# Designing a minibinder against a ribosomal subunit interface protein

The target is a ribosomal subunit interface protein from the Parcubacteria group.

Target sequence: MNITIQATNFELTEAIKIYIHEKFDAFSRVLERWEKEGPLELKVEVAKTTQHHRHGDVFYAEVTLILPGKTLRAQDTEPDLHKAIDRVKDILHEEIKKYKDKQTV

Starting binder sequence: SALELDVDDELEIIAMVDGIDFWDYVREQQQQQQQQQQQQQQQQQQNAGAPLTIEELQRGYFERQKEKKRKYRRKAEERLRRRAAAAAQ

Here is the predicted structure of the unmutated complex.
Amino acid sequence: MNITIQATNFELTEAIKIYIHEKFDAFSRVLERWEKEGPLELKVEVAKTTQHHRHGDVFYAEVTLILPGKTLRAQDTEPDLHKAIDRVKDILHEEIKKYKDKQTV
Amino acid sequence: SALELDVDDELEIIAMVDGIDFWDYVREQQQQQQQQQQQQQQQQQQNAGAPLTIEELQRGYFERQKEKKRKYRRKAEERLRRRAAAAAQ
């Protein structure tokens, strides 16, 4: 599984890259079942969205996982980036579970 | 193979490991540090120590998550071995 990370409106530090990798690499053993034609791509987008907020920074996280026959997406916005990433991981977990349950084999 | 976990077992391990989020872990570390500082102040004046960096907190968190993953994986593999042994009899 290949993880790509894009950050908008803030610096993508090594600490944040490590956190993202550690959180989403947890799915590697599950997902390798669908990697017969090569590694799956998991795209991570994170952004700081301060433009209309009176309470300080708000962080957006989004993941896109391209599976055979389906693209899974998860997104969340939180006052804290680690929380946004954690929420998105939980949502993706449920989406993978649904995808698995719909497989005919 | 009776010794290989299926997708449902692997997803369950992930769910069990994710039971404590990063900020719950950070709060626990801060409470422990405050208790230690209060105890040290009663004995003698020591440096409180610099607060943990985000990198140190992340490392400690993921080390804890790895230990939980090993624990739940061992439990799942033992159940699988016991089911396989029972089915062979």
């Amino acid at each position: 599984m290949n993880i790509t990370i894009q950050a908008t409106n803030f610096e993508l530090t090594e600490a944040i890259k490590i956190y993202i990798h550690e959180k989403f690499d947890a799915f590697s053993r599950v997902l390798e079942r669908w990697e017969k034609e090569g590694p799956l791509e998991l795209k991570v987008e994170v952004a700081k969205t301060t433009q209309h907020h009176r309470h300080g920074d708000v962080f957006y996280a989004e993941v896109t996982l391209i599976l055979p026959g389906k693209t899974l997406r998860a997104q969340d916005t939180e006052p804290d980036l680690h929380k946004a990433i954690d929420r998105v991981k939980d949502i993706l977990h449920e989406e993978i579970k649904k995808y698995k349950d719909k497989q005919t084999v | 193979s009776a010794l290989e976990l299926d997708v449902d077992d692997e997803l369950e391990i992930i769910a069990m490991v994710d039971g404590i989020d990063f900020w719950d872990y950070v709060r626990e570390q801060q409470q422990q540090q405050q208790q230690q500082q209060q105890q040290q102040q009663q004995q003698q004046q020591q440096n409180a120590g610099a607060p943990l960096t985000i990198e140190e907190l992340q490392r400690g968190y993921f080390e804890r998550q790895k230990e939980k993953k090993r624990k739940y994986r061992r439990k799942a593999e033992e159940r699988l071995r016991r089911r396989a042994a029972a089915a062979a009899q």

Every structure and effect described here is a model's prediction, and none has been tested in the lab.

## The patch around target Tyr19

What happens with Phe22→Trp/Phe62→Gln in the binder? The variant is a far poorer predicted binder than the starting design, with no reliable bound structure. Phe22, in the binder's second helix, rests on target Tyr19 and His82, while Phe62, in the third, covers target Tyr19, Glu22 and Lys23. Tryptophan may be too bulky or glutamine too polar, but their effects cannot be separated.

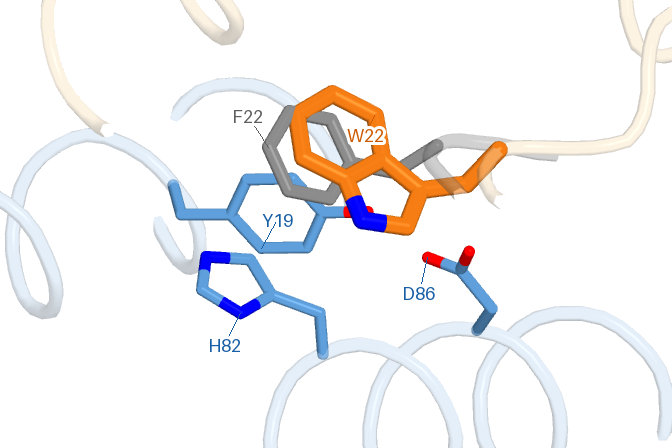
Phe22→Trp near target Tyr19, His82 and Asp86, with the old side chain in gray, the new one in orange and target residues in blue. Here and below, any dashes link polar atoms that lie close in one sampled model; only those that persist from model to model count as bonds in the text.

## The first helix and its neighbors

How does Glu10→Lys fare? Predicted affinity decreases sharply, and the model cannot place the binder with confidence. Glu10, in the binder's first helix, lies against target Arg29 and Val30 and forms a salt bridge with the arginine. Lysine reverses the charge, probably turning attraction into repulsion.

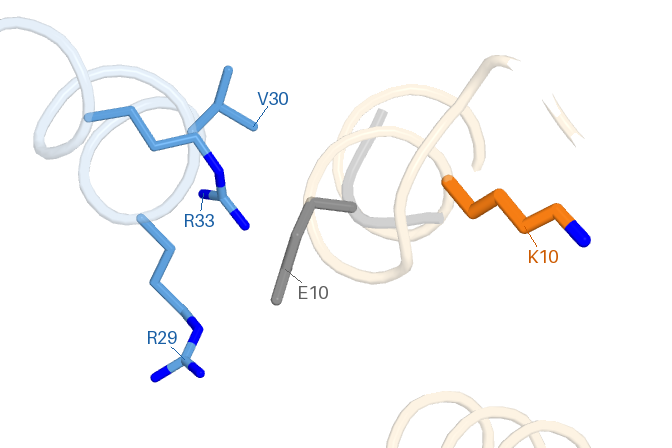
Glu10→Lys beside target Arg29, Val30 and Arg33.

What about Leu11→Val/Ala15→Pro, along the same helix? The pair is predicted to be strongly deleterious, leaving no dependable complex. Binder Leu11 nestles against target Val30, His93 and Lys97, whereas Ala15 only grazes target His93. Valine has less reach than leucine and proline disrupts helical hydrogen bonding, so either swap could be responsible.

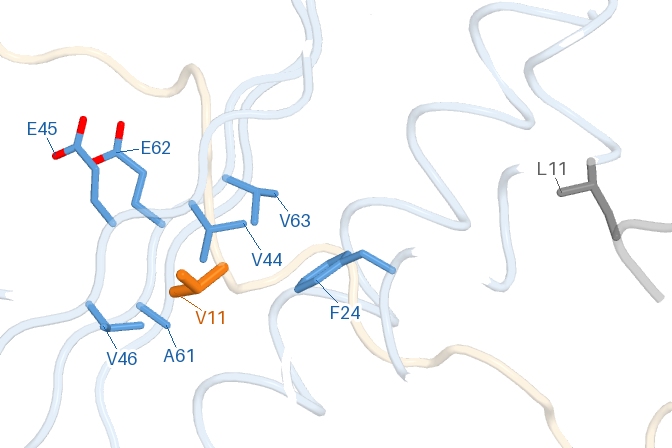
Leu11→Val, with target residues including Phe24, Val44, Val46 and Val63.

Does Glu10→Asp/Trp23→His change the picture? This variant is far inferior by the score, and its placement is uncertain. Aspartate keeps the negative charge but may fall short of target Arg29. In the binder's second helix, Trp23 hydrogen-bonds to target Asp80 and leans on both it and His82, a surface the smaller histidine may cover less well. Neither swap is isolated here.

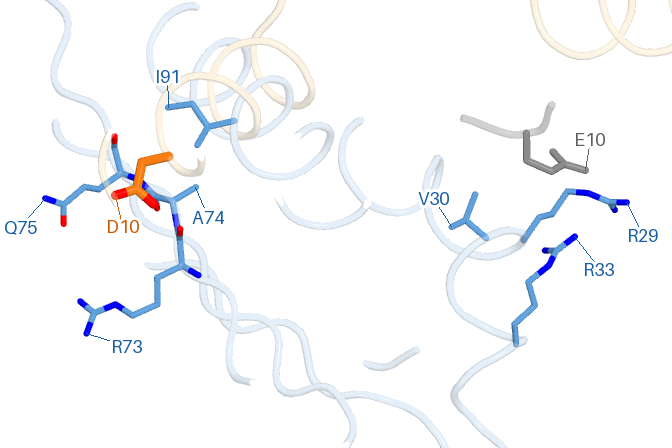
Glu10→Asp, with target residues including Arg29, Val30 and Arg33.

What comes of Asp6→Asn/Ala15→Gly? The combination is predicted to weaken binding greatly, with no trustworthy arrangement of the two chains. The contacts do little to explain this, since binder Asp6, in a loop, only brushes target Arg33, and Ala15 is just as marginal. Losing a charge near the arginine might matter, as might glycine's tendency to loosen a helix.

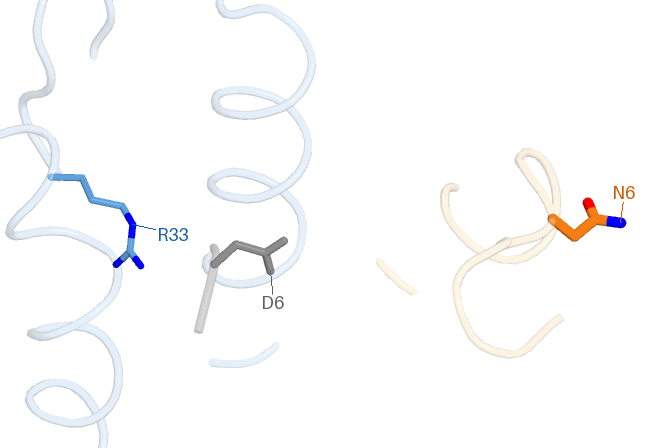
Asp6→Asn next to target Arg33.

## Around target Asp80, Glu22 and Phe27

How does the binder respond to Trp23→Gln/Lys66→Arg? Predicted affinity increases, and this variant replaces the starting design as the current lead. Gln23 keeps the hydrogen bond and packing with target Asp80 and now lies against Lys83 instead of His82. In the binder's third helix, Lys66 hardly reaches target Glu22, but Arg66 forms a salt bridge with it. Glutamine plausibly suits its charged surroundings, and arginine's broad tip pairs well with a carboxylate, though neither can claim the gain alone.

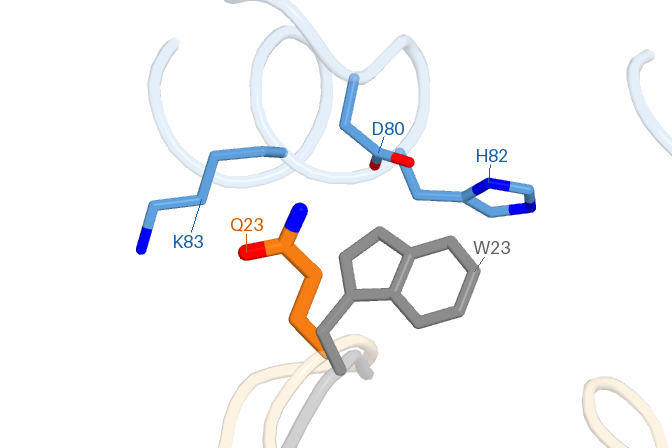
Trp23→Gln among target Asp80, His82 and Lys83.

What does Ile14→Pro/Gln23→Leu do? It gives a much poorer predicted binder than the current lead, without a convincing bound structure. Binder Ile14 sits against the rings of target Phe27 and His93, and proline there could distort the first helix. Leucine at 23 cannot make glutamine's side-chain hydrogen bond to target Asp80, so both swaps are suspects.

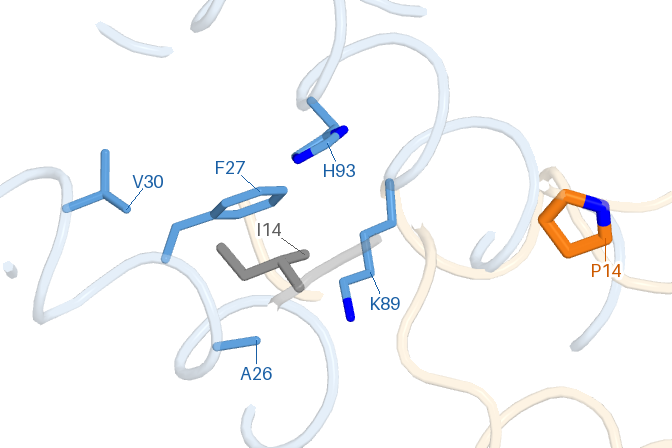
Ile14→Pro facing target Ala26, Phe27, Val30, Lys89 and His93.

Does Gln42→Ala make a difference? It is predicted to be about neutral and is not carried forward. Neither side chain makes lasting contact with the target from this spot in the binder's second helix. Both favor helices, which may be all the position needs.

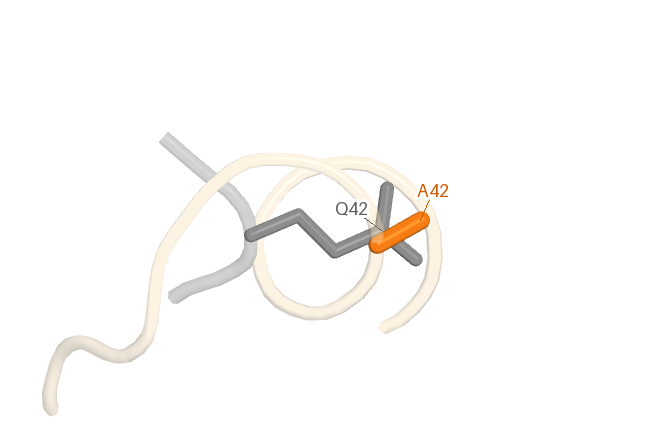
Gln42→Ala, with no target residue close enough to draw.

Where does Leu5→Trp/Ile14→Met lead? Predicted affinity decreases steeply, and no well-defined complex emerges. Binder Leu5, in a loop, hydrogen-bonds through its backbone to target Arg33, and a large ring might disturb that geometry. Methionine stays hydrophobic but is more flexible than isoleucine, so it may sit less snugly on target Phe27 and His93. The loss could come from either.

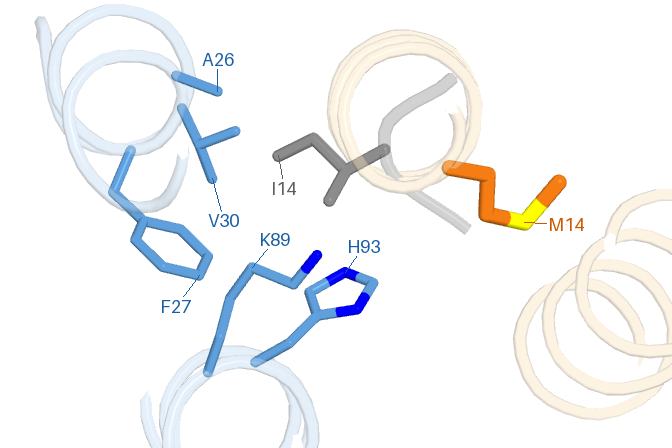
Ile14→Met near target Ala26, Phe27, Val30, Lys89 and His93.

And Glu10→Leu on its own? The swap is predicted to be highly deleterious, and the binding mode becomes uncertain. In the current lead, binder Glu10 touches target Arg29 and Val30, although the earlier salt bridge is no longer evident. Leucine could offer similar packing, so the result suggests that an acid near the arginine still matters. If so, the Asp10 variant suffers from its shorter reach or from its accompanying swap.

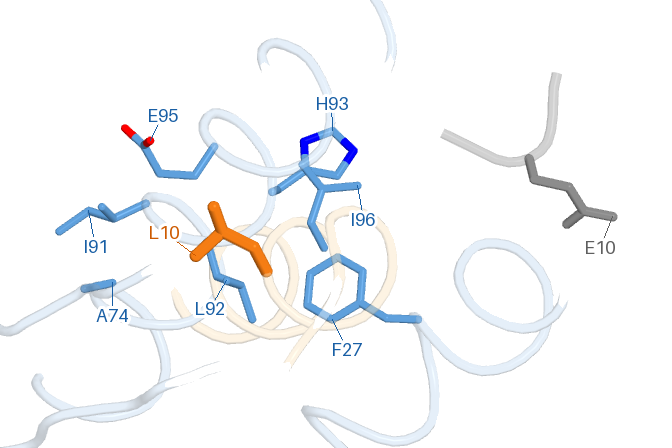
Glu10→Leu, with target residues including Phe27, Leu92, His93 and Ile96.

## The third helix and its surroundings

What is the effect of Phe62→Leu? It is predicted to strengthen binding, and the variant becomes the current lead. Binder Leu62 stays against target Tyr19 and Glu22 but gives up phenylalanine's contact with Lys23. Elsewhere, binder Gln23 stops packing against target Asp80, Ile54 eases away from target His82, and Asp8 is no longer near the like-charged target Asp101. A smaller hydrophobic side chain may let the binder settle more comfortably, with fewer contacts but less repulsion.

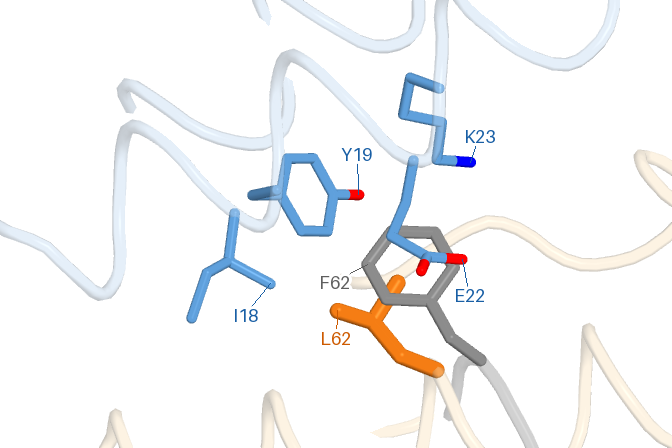
Phe62→Leu beside target Ile18, Tyr19, Glu22 and Lys23.

How does Asp18→Glu/Arg66→His compare? It is far inferior to the current lead by the score, and the model finds no dependable placement. Binder Asp18, in the first helix, forms a salt bridge with target Lys89 while sitting near Asp90, and a longer acid could upset that balance. Histidine at 66 is shorter than arginine and mostly uncharged, so it is unlikely to sustain the salt bridge to target Glu22. One or both pairings may be lost.

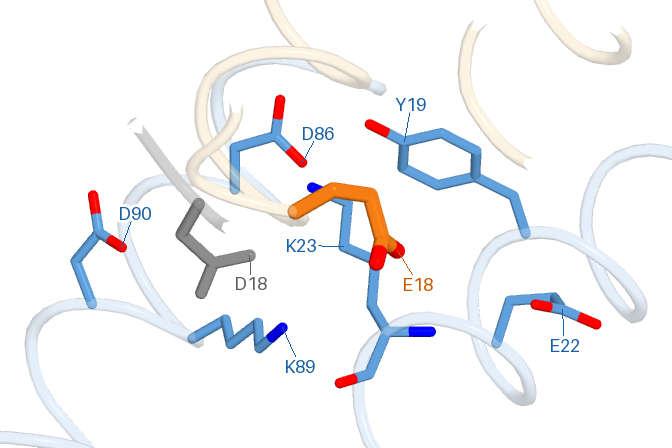
Asp18→Glu, with target residues including Asp86, Lys89 and Asp90.

What follows from Ile54→Val/Tyr61→Leu? The variant is a much poorer predicted binder, with no clear bound arrangement. Binder Ile54 now only skims target His82, but Tyr61 lies across target Tyr19 and Lys23 and hydrogen-bonds to the lysine. Leucine has neither ring nor hydroxyl, making it the likelier cause, although it is not tried alone.

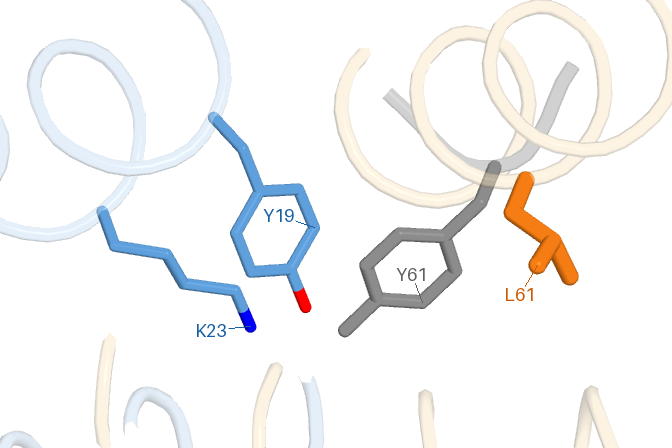
Tyr61→Leu next to target Tyr19 and Lys23.

What about Gln39→Gly/Glu63→Gln, in the binder's second and third helices? The pair is predicted to be beneficial, and both swaps join the current lead. Neither position holds a persistent contact with the target, before or after. Binder Leu11 regains packing against target His93 that had lapsed along the way. An indirect change in shape or charge is possible, but the contacts do not reveal how either swap acts.

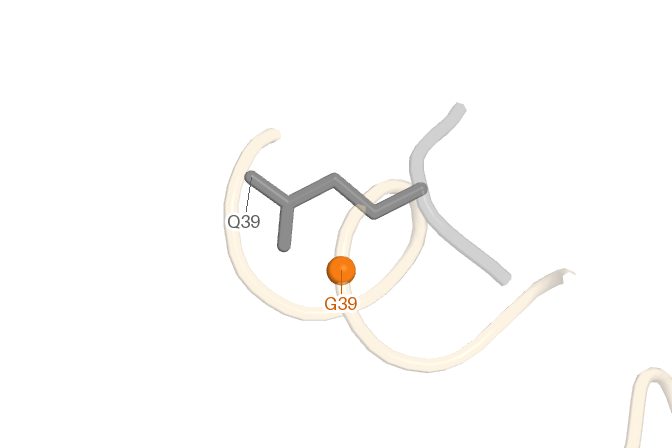
Gln39→Gly, with no target residue near enough to show.

How does Leu62→Arg play out? Predicted affinity decreases, so leucine stays. Binder Arg62 touches target Glu22 without forming a salt bridge and loses contact with Tyr19, while binder Glu55 comes away from target Ala15. Phenylalanine and leucine both cover the tyrosine, suggesting that hydrophobic contact is worth more here than a charge opposite the glutamate.

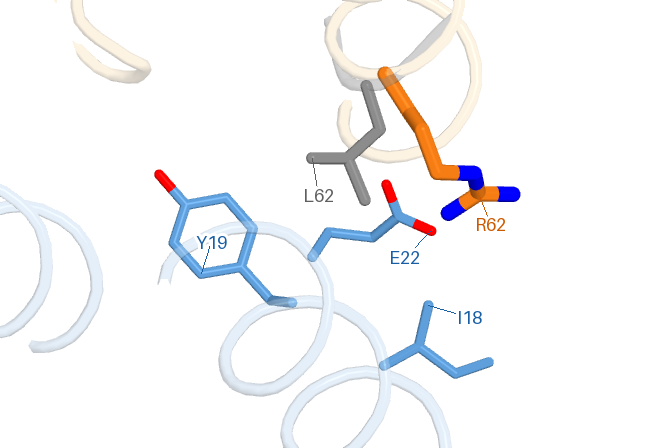
Leu62→Arg near target Ile18, Tyr19 and Glu22.

## Facing target Lys89 and His93

What does Asp18→Tyr do by itself? It is predicted to weaken binding severely, leaving the complex poorly defined. Tyrosine would remove the like-charge encounter with target Asp90, but it also forfeits the salt bridge to Lys89 and adds considerable bulk. Taken with the Glu18 variant, this suggests that the binder needs a compact acid here.

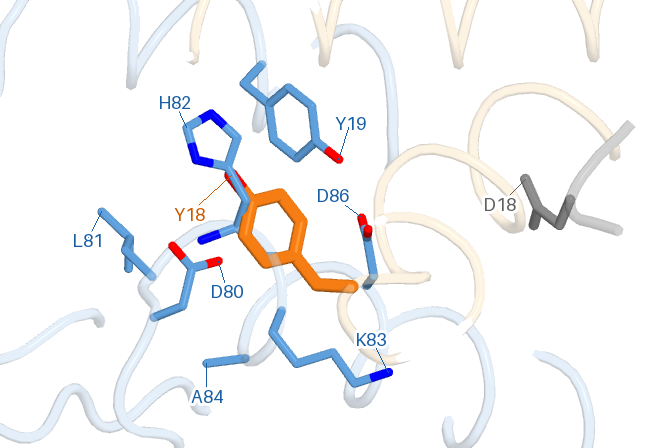
Asp18→Tyr, with target residues including Tyr19, His82, Lys83 and Asp86.

How does Leu11→Gln turn out? The variant is far inferior by the score and has no reliable bound structure. Binder Leu11 fits among target Val30, His93 and Lys97, and its backbone hydrogen-bonds to His93. Glutamine is similar in size but puts a polar amide against largely nonpolar surfaces, which probably explains the loss.

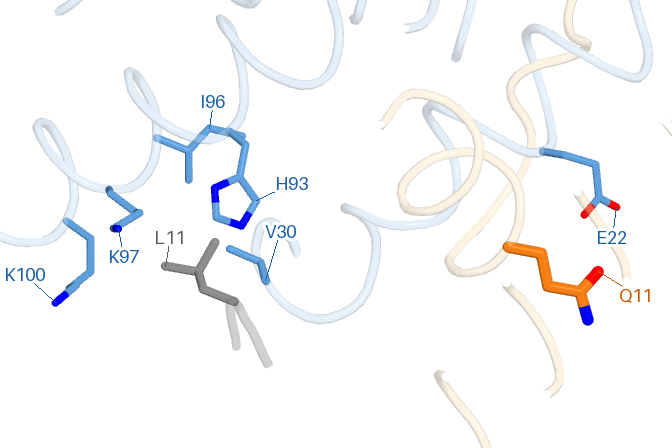
Leu11→Gln, with target residues including Val30, His93, Ile96 and Lys97.

## What this target wants from a binder

The best design carries Trp23→Gln/Gln39→Gly/Phe62→Leu/Glu63→Gln/Lys66→Arg. It is a far better predicted binder than the starting design, and its interface is modelled with confidence.

Final binder sequence: SALELDVDDELEIIAMVDGIDFQDYVREQQQQQQQQQQGQQQQQQQNAGAPLTIEELQRGYLQRQREKKRKYRRKAEERLRRRAAAAAQ

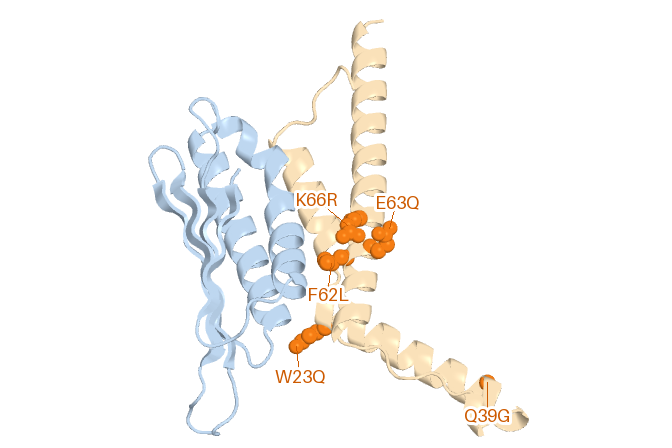
The whole final complex, with the target in pale blue, the binder in pale orange and side chains that differ from the start as orange spheres.

Along the binder's first helix, the predictions favor hydrophobic Leu11 and Ile14 against target Val30, Phe27 and His93. Acids flank them, with Glu10 beside target Arg29 and Asp18 paired with Lys89. Single swaps support the choices at 10, 11 and 18, while the evidence for 14 comes only from pairs. Binder Asp8 and Asp21, never varied, add salt bridges to target Lys100 and Lys83.

On the third helix, they favor a medium-sized hydrophobic residue at 62, with leucine ahead of phenylalanine and arginine for covering target Tyr19. Paired swaps also point to Tyr61 for its ring and its hydrogen bond to target Lys23, and to Arg66 for its salt bridge to Glu22. In the second helix, the best design has aromatic Phe22 on target His82 and polar Gln23 against Lys83.

The predictions argue against removing the acids at 10 and 18, making 11 polar or putting arginine at 62. Proline or glycine in the first helix also looks risky, though each appears only alongside another swap. Positions away from the target deserve attention too, since the swaps at 39 and 63 together improve predicted binding without a steady contact of their own.